Side-chain changes in a nanobody directed at a TusA family sulfurtransferase

The target is a sulfurtransferase TusA family protein from a Candidatus Bathyarchaeota archaeon. Its site combines a strand edge, an adjoining loop and a helical face, and the binder is a 121-residue nanobody. All structures and outcomes here are computed predictions, and none comes from an assay.

Target sequence: MSSEISSKPHVIDVRGYSCPYPQYFTMRALRTLREDEVLEILLDNLPSLEIVQDYARKHGCKSVSAEKIGDNVWKITIRK

Starting nanobody: QVQLVESGGGLVQAGDSLRLSCAASGLDLFFYTMGWFRQAPGREREFVASIYHNGRAEYGTDSVKGRFAISRDNAKNTMYLQMNSLKPEDTAVYYCAARLVPSLTLEYQYWGQGTQVTVSS

Backbone model:
């Protein structure tokens, strides 16, 4: 509860976009984050699911995971 | 600078239709999720509809779903709300809004001044 500082989640919603836009939007969002901040990404483009995760891993993010949260909707969680 | 301007509001009778327009300048709609909100007197502002880049739409309440249709014309940098079968409960100021897709939030950053829709019984 009280241990969080600037605890509001950072979220981008890139549903409706196909390659390469989910990756481009993720890159732009990550550039504005400080170290240890968390980004959540909502997407509905299956090829982008792996591409965005691979991008984050390649560019030194501390953790990356994905979960399906609806019919054809995924949430990627990245800790910078 | 970014500017959103609504038009198309007015006074109509129950059962009538109206089409609202939201003209955008200073932004390329390709990079934005667009939405309509409304606020009736004494009430909280409520979400009406949003539209993704590819034209997929989401609607706020069951009472607007099936009666309202959001659309966008990226070539004209304009968003629309077609409102059919209007009811007195739809009376409100309608606002268009825009959210930059990589903006780290689902909150909308740009808002129009609003257009009044009044539906008499």

Numbering runs sequentially along each chain and follows no antibody scheme. At the start, the nanobody's CDR1 lies against target Tyr17, Tyr21 and Phe25, and CDR2 meets the loops bearing Arg15 and Asp44. CDR3 touches the helix and pairs its backbone with the strand at Val11. Each mutant is made from, and compared with, the best design so far, called the incumbent. All changes are in the nanobody.

The first mutant, p.Phe31Tyr in CDR1, is predicted to be harmless. Either ring rests against target Phe25, and the added hydroxyl finds no partner. The starting design remains the incumbent.

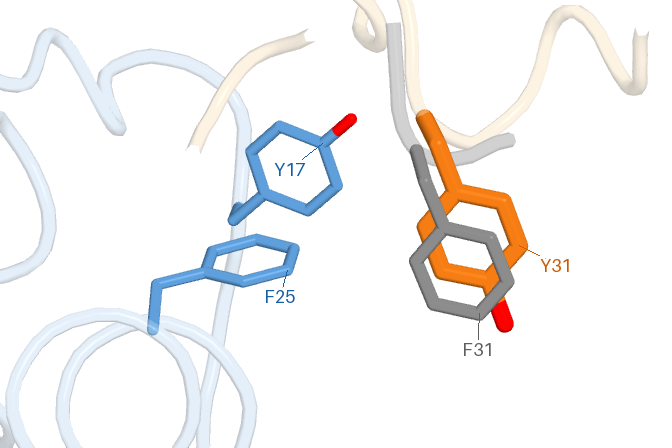
The p.Phe31Tyr change beside target Tyr17 and Phe25, with the old side chain gray, the new one orange and target residues blue. Throughout, dashed lines are the polar contacts of just the one model drawn; a bond that most other predictions lack is treated as absent in the text.

The mutant p.Tyr52Asn + p.His53Tyr + p.Arg99Tyr, spanning CDR2 and CDR3, scores far below the incumbent. Originally Tyr52 hydrogen-bonds to target Arg15, His53 leans on target Tyr17, and Arg99 grazes target Asp13. The mutant cannot be placed reliably. Losing a ring and a positive charge near the target loop may matter, but the changes cannot be separated.

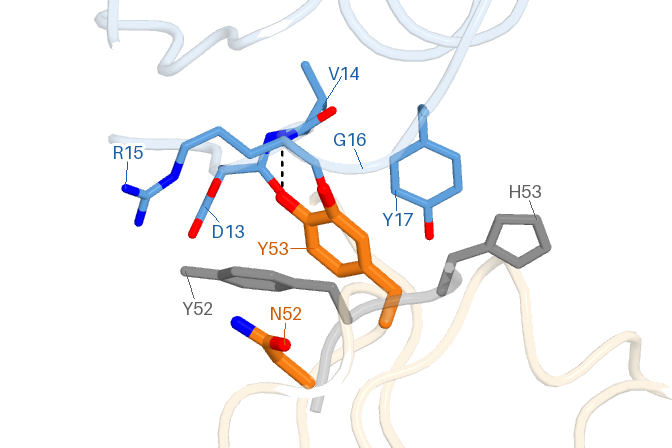
The p.His53Tyr and p.Tyr52Asn changes near target Asp13, Arg15 and Tyr17.

A large predicted loss follows p.Phe30Tyr + p.Leu106Arg, in CDR1 and CDR3. Phe30 normally sits against target Tyr17 and Tyr21, and Leu106 covers target Val11. No dependable binding geometry emerges. A charge beside a valine could be costly, though the new hydroxyl may also contribute.

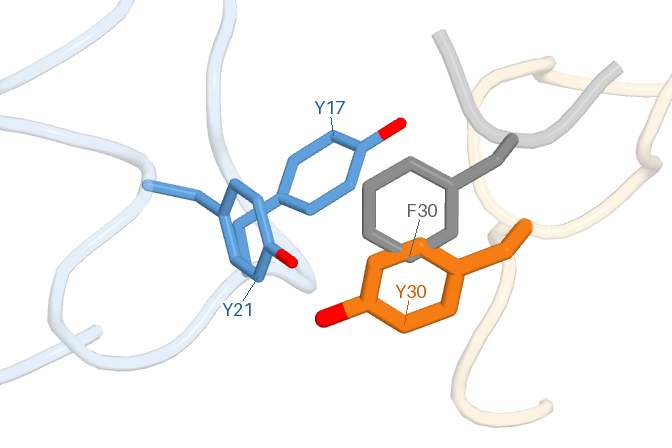
The p.Phe30Tyr change with target Tyr17 and Tyr21.

The pair p.Arg56Lys + p.Leu106Phe, in CDR2 and CDR3, is predicted to destabilize the complex severely. The incumbent's Arg56 forms a salt bridge with target Asp44, while the mutant's position is uncertain. Lysine keeps the charge, so a rigid ring crowding target Val11 is a plausible but untested cause.

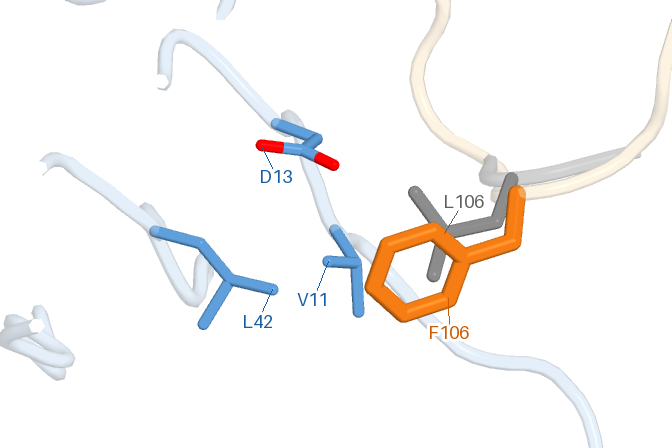
The p.Leu106Phe change beside target Val11, Asp13 and Leu42.

The mutant p.Tyr52Lys + p.Leu106Met is expected to hurt greatly. It replaces the residues touching target Arg15 and Val11, and its new contacts cannot be established. Methionine preserves hydrophobic character, whereas lysine brings a positive charge toward Arg15, which may repel it.

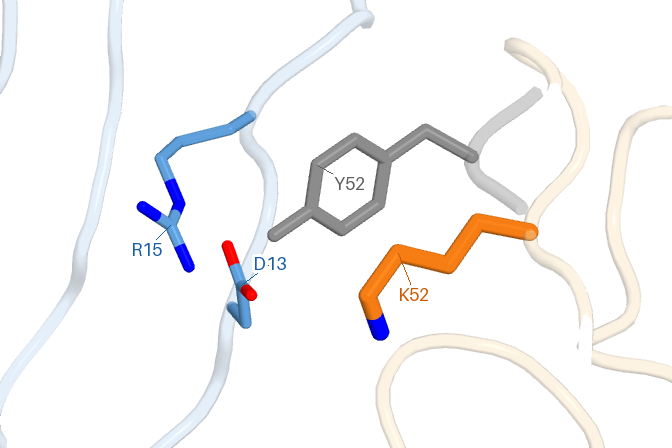
The p.Tyr52Lys change near target Asp13 and Arg15.

The combination p.Phe30Tyr + p.Phe31Val + p.Arg56Tyr is predicted to be very harmful. It alters the ring against target Tyr21, shrinks the side chain on target Phe25 and removes the charge facing target Asp44. Without a trustworthy arrangement, any of these could be responsible.

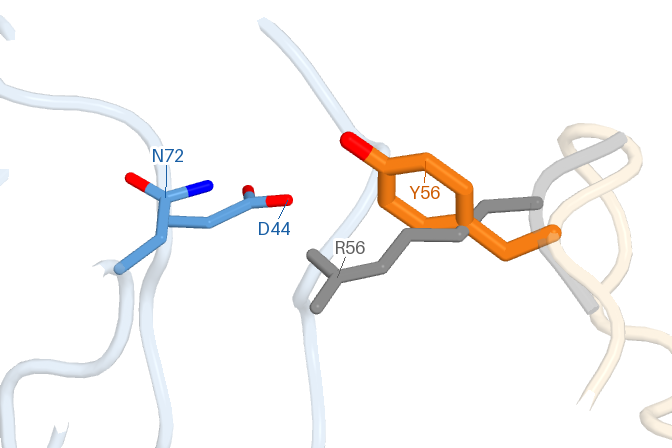
The p.Arg56Tyr change with target Asp44 and Asn72.

In CDR3, p.Ser103Pro + p.Thr105Gln brings a large predicted loss. Ser103 only brushes target Ile12, but Thr105 makes a backbone hydrogen bond with target Val11. The mutant has no well-defined placement. Proline restricts the backbone and glutamine lacks threonine's strand-favoring branch, so either might disturb the pairing.

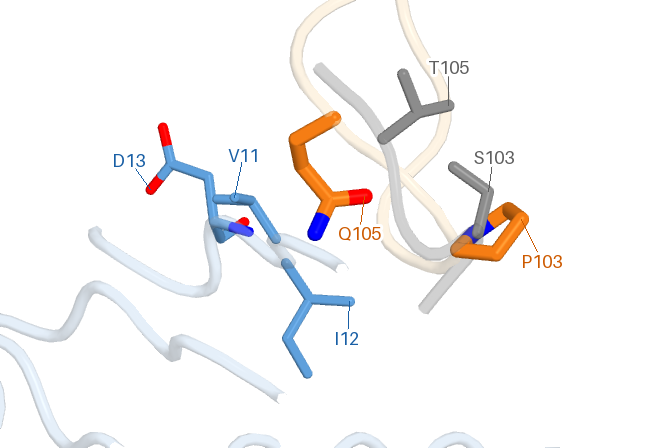
The p.Ser103Pro and p.Thr105Gln changes along target Val11, Ile12 and Asp13.

The mutant p.Tyr32Phe + p.Val101Trp + p.Pro102Ile, in CDR1 and CDR3, scores far below the incumbent. Tyr32 scarcely reaches target Tyr17, Val101 nestles among target Val14, Tyr17 and Phe25, and Pro102 also meets Phe25. Tryptophan may be too large for the valine's space, although no reliable structure shows this. The starting design still stands.

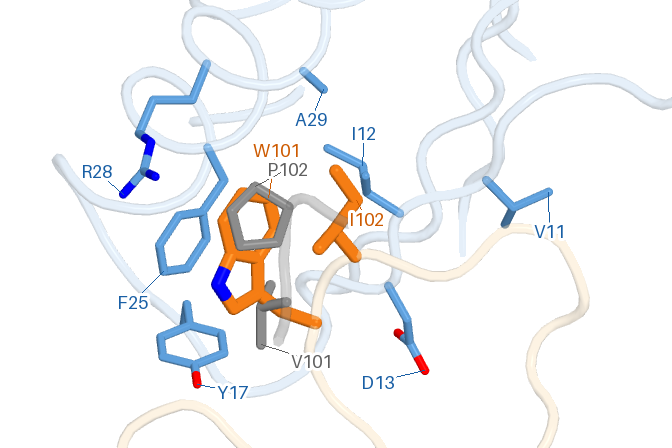
The p.Val101Trp and p.Pro102Ile changes near target Tyr17, Phe25 and Arg28.

The pair p.Phe31Met + p.Pro102Glu is predicted to stabilize the complex. Both positions keep touching target Phe25, and Glu102 also reaches Arg28 on the same helix, forming a salt bridge. Elsewhere, nanobody Tyr52 gains contact with target Asp13, while Val101 loses target Val14. The longer reach at 102 is an attractive explanation, but neither change is isolated. This mutant becomes the incumbent.

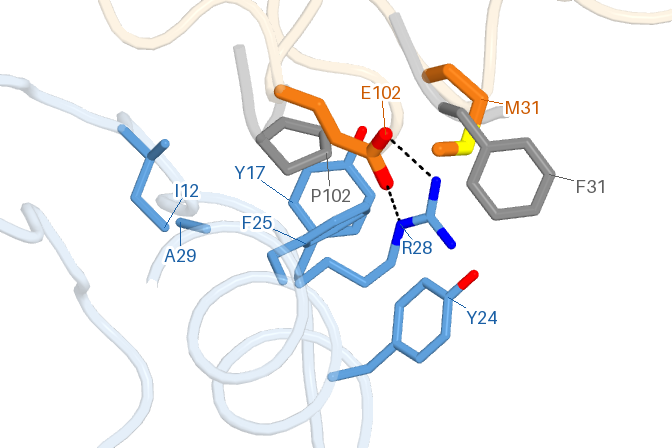
The p.Pro102Glu and p.Phe31Met changes facing target Tyr24, Phe25 and Arg28.

In CDR2, p.Tyr52Trp scores level with the incumbent and is not kept. Tryptophan still lies against target Arg15 but gives up tyrosine's hydrogen bonds to Asp13 and Arg15. The salt bridges of nanobody Arg56 and Arg99 also disappear, while Leu104 gains target Leu33. An aromatic face may be enough here, though the contacts do not clearly explain the tie.

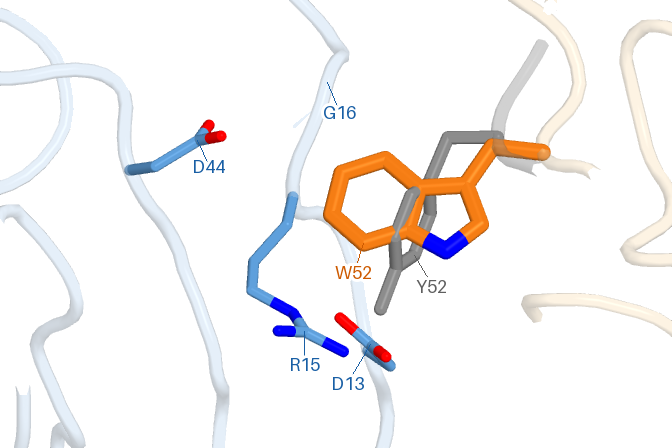
The p.Tyr52Trp change with target Asp13, Arg15 and Asp44.

Alone, p.Leu106Met is predicted to be harmless, leaving the incumbent in place. The flexible methionine retains target Val11 and extends to Asp13 and Leu42 without evident benefit. This points toward Lys52 as the problem in the earlier pair, although the background has since changed.

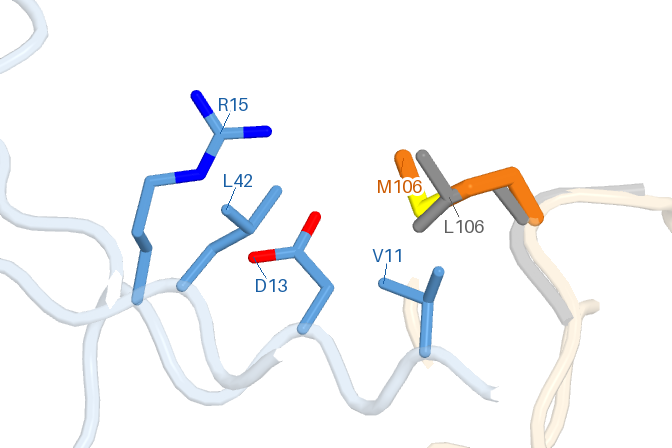
The p.Leu106Met change beside target Val11, Asp13 and Leu42.

The single change p.Arg99Met is predicted to destabilize the complex severely. In this incumbent Arg99 forms a salt bridge with target Asp13, whereas methionine has no lasting target contact. The bridge from nanobody Arg56 to target Asp44 also goes. Charge probably matters, but the Trp52 mutant loses both bridges without penalty, so arginine may have a further role, perhaps in shaping CDR3.

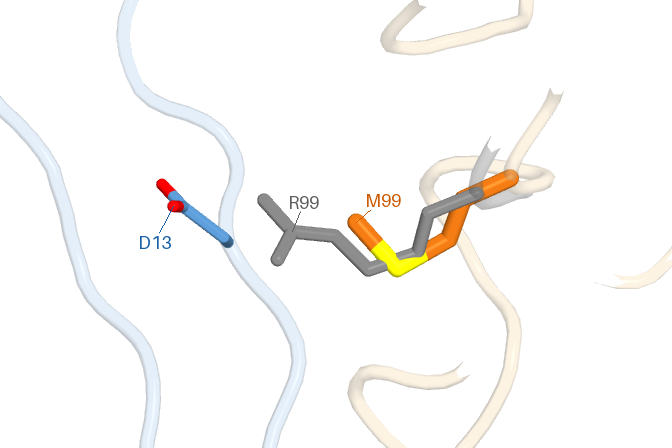
The p.Arg99Met change opposite target Asp13.

The mutant p.Glu58Asp + p.Leu104Phe, in CDR2 and CDR3, brings no predicted gain or loss and is set aside. The shorter aspartate drops the salt bridge to target Arg15. Phe104 keeps the backbone bond to target Val11 and the contacts with His10 and Ala29, adding Ile12, Thr32, Leu33 and Leu39. This largely hydrophobic patch accommodates a ring, but the changes may offset each other.

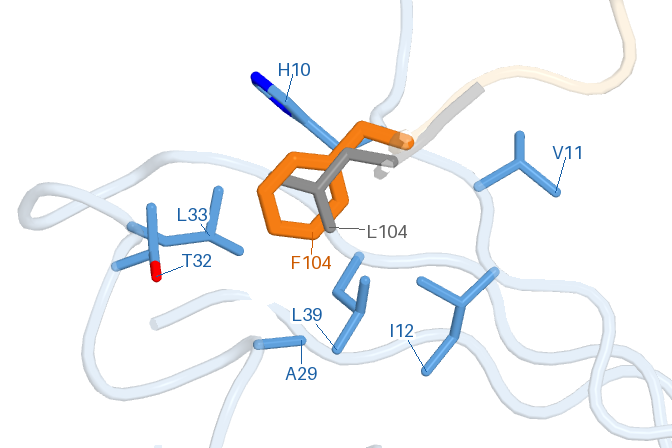
The p.Leu104Phe change among target His10, Ile12, Ala29, Thr32, Leu33 and Leu39.

In CDR3, p.Glu107Leu is expected neither to help nor to hurt. Neither side chain engages the target consistently, which fits a peripheral position. Nanobody Leu104 picks up target Leu33, but the incumbent is unchanged.

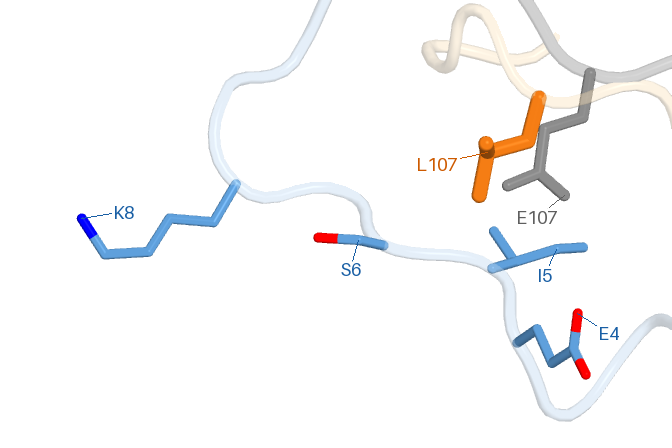
The p.Glu107Leu change with target Glu4, Ile5, Ser6 and Lys8.

The pair p.Arg99Gly + p.Leu106Lys is predicted to be very harmful. It removes the partner of target Asp13 and puts a charge where leucine covers target Val11, and no credible placement results. Given the Met99 result, losing arginine could suffice, so the cost of lysine is unknown.

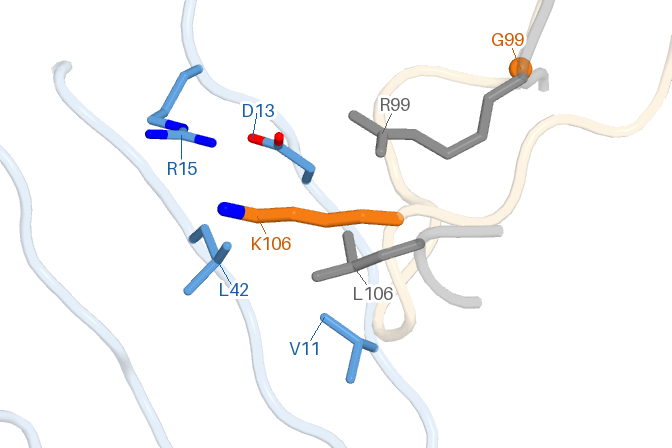
The p.Leu106Lys and p.Arg99Gly changes laid onto the earlier design's pose, near target Val11, Asp13, Arg15 and Leu42.

On its own, p.Arg56Lys scores about the same as the incumbent and is not adopted. Lysine preserves the salt bridge with target Asp44, so either positive side chain appears to serve. That casts more suspicion on Phe106 in the earlier pair.

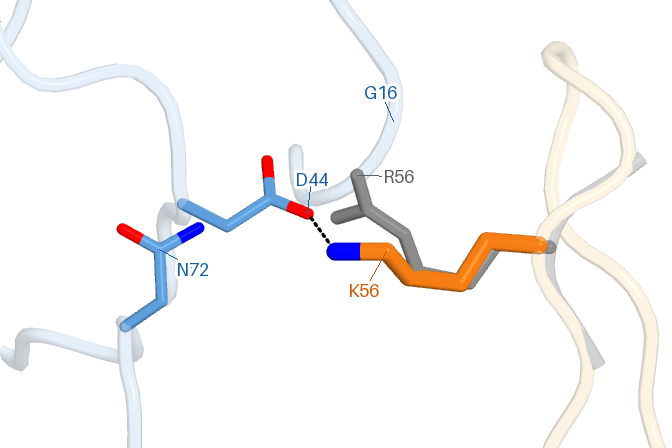
The p.Arg56Lys change near target Gly16, Asp44 and Asn72.

The change p.Glu102Tyr is expected to help. Tyrosine keeps the contacts with target Phe25 and Arg28, exchanging the salt bridge for a hydrogen bond. Nanobody Leu104 gains target Leu33, while Arg99 loses its bridge to target Asp13 and Tyr52 no longer presses against that residue. Covering the helix thus seems to matter more than matching the charge of Arg28. Tyr102 is carried forward.

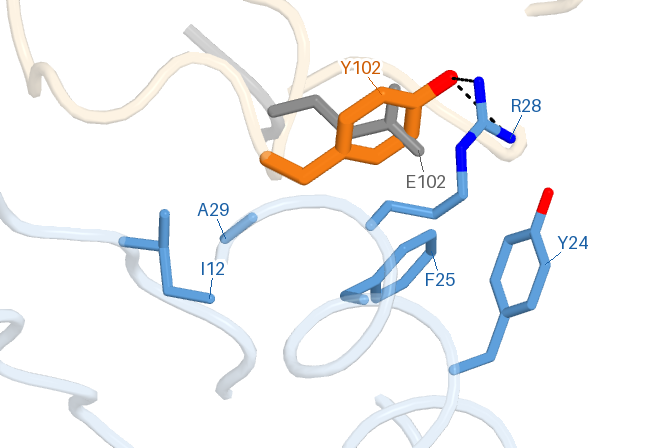
The p.Glu102Tyr change against target Phe25, Arg28 and Ala29.

The mutant p.Met31Tyr + p.Glu58Arg + p.Tyr102Leu scores above the incumbent and replaces it. Tyr31 keeps target Phe25 but loses methionine's contact with Tyr24. Leu102 gives up the hydrogen bond and spans target Phe25, Arg28 and Ala29, while the Asp13 contacts of nanobody Tyr52 and Arg99 return. Glu58 had by now no stable partner, and Arg58 sits near the like charge of target Arg15, which would ordinarily be unfavorable. A closer hydrophobic fit at 102 may drive the predicted gain, but no change can be credited individually.

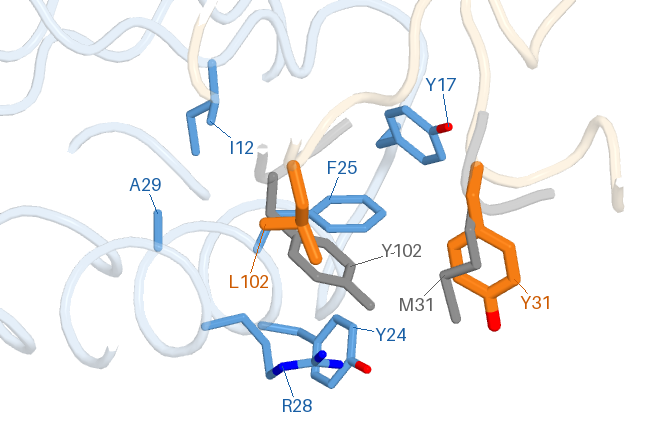
The p.Tyr102Leu and p.Met31Tyr changes with target Tyr24, Phe25, Arg28 and Ala29.

The pair p.Leu29Phe + p.His53Leu, in CDR1 and CDR2, is predicted to be harmless and is not retained. Position 29 makes no persistent target contact with either residue. Leu53 rests on target Tyr17 as histidine does, suggesting that this contact needs no polar group.

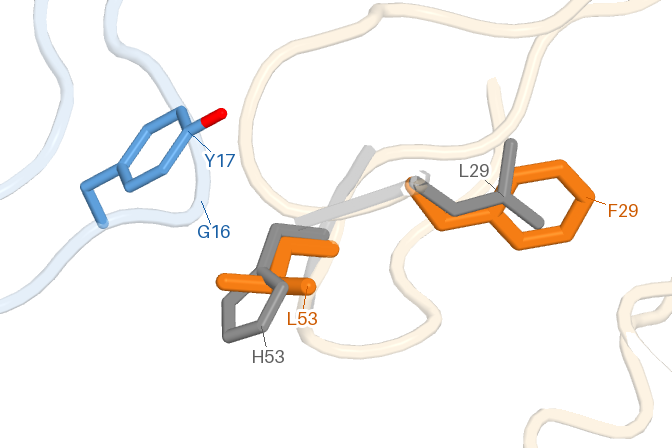
The p.His53Leu and p.Leu29Phe changes near target Gly16 and Tyr17.

The best design overall differs from the start by p.Phe31Tyr + p.Glu58Arg + p.Pro102Leu. It scores far above the starting nanobody, and its interface is predicted with confidence.

Final nanobody: QVQLVESGGGLVQAGDSLRLSCAASGLDLFYYTMGWFRQAPGREREFVASIYHNGRARYGTDSVKGRFAISRDNAKNTMYLQMNSLKPEDTAVYYCAARLVLSLTLEYQYWGQGTQVTVSS

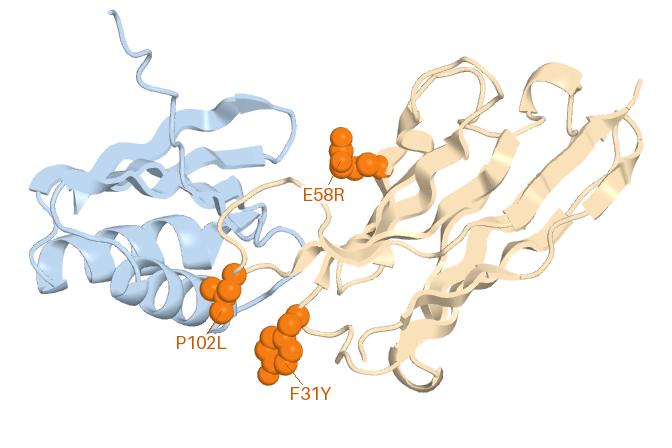
The whole final complex, with the target pale blue, the nanobody pale orange and side chains that differ from the start as orange spheres.

For this target, the predictions favor a CDR3 that pairs with target Val11 through the backbone of positions 104 and 105 and covers the neighboring helix. Every predicted gain includes a change at nanobody position 102, where a side chain reaching both target Phe25 and Arg28 does well and need not be charged. Position 104 accepts leucine or phenylalanine, 106 accepts leucine or methionine, and 31 accepts phenylalanine, tyrosine or methionine. Phe30 and Val101 remain against the target's aromatic residues throughout the successive incumbents.

On the polar side, the predictions favor Arg99 near target Asp13, an aromatic residue at 52 against target Arg15, and arginine or lysine at 56 facing target Asp44. A salt bridge from position 58 appears dispensable. Replacing Arg99 is the clearest thing to avoid. Small or charged residues at 52, a charge or ring at 106, tyrosine at 30, tryptophan at 101 and proline at 103 also accompany large predicted losses, but only in combination with other changes.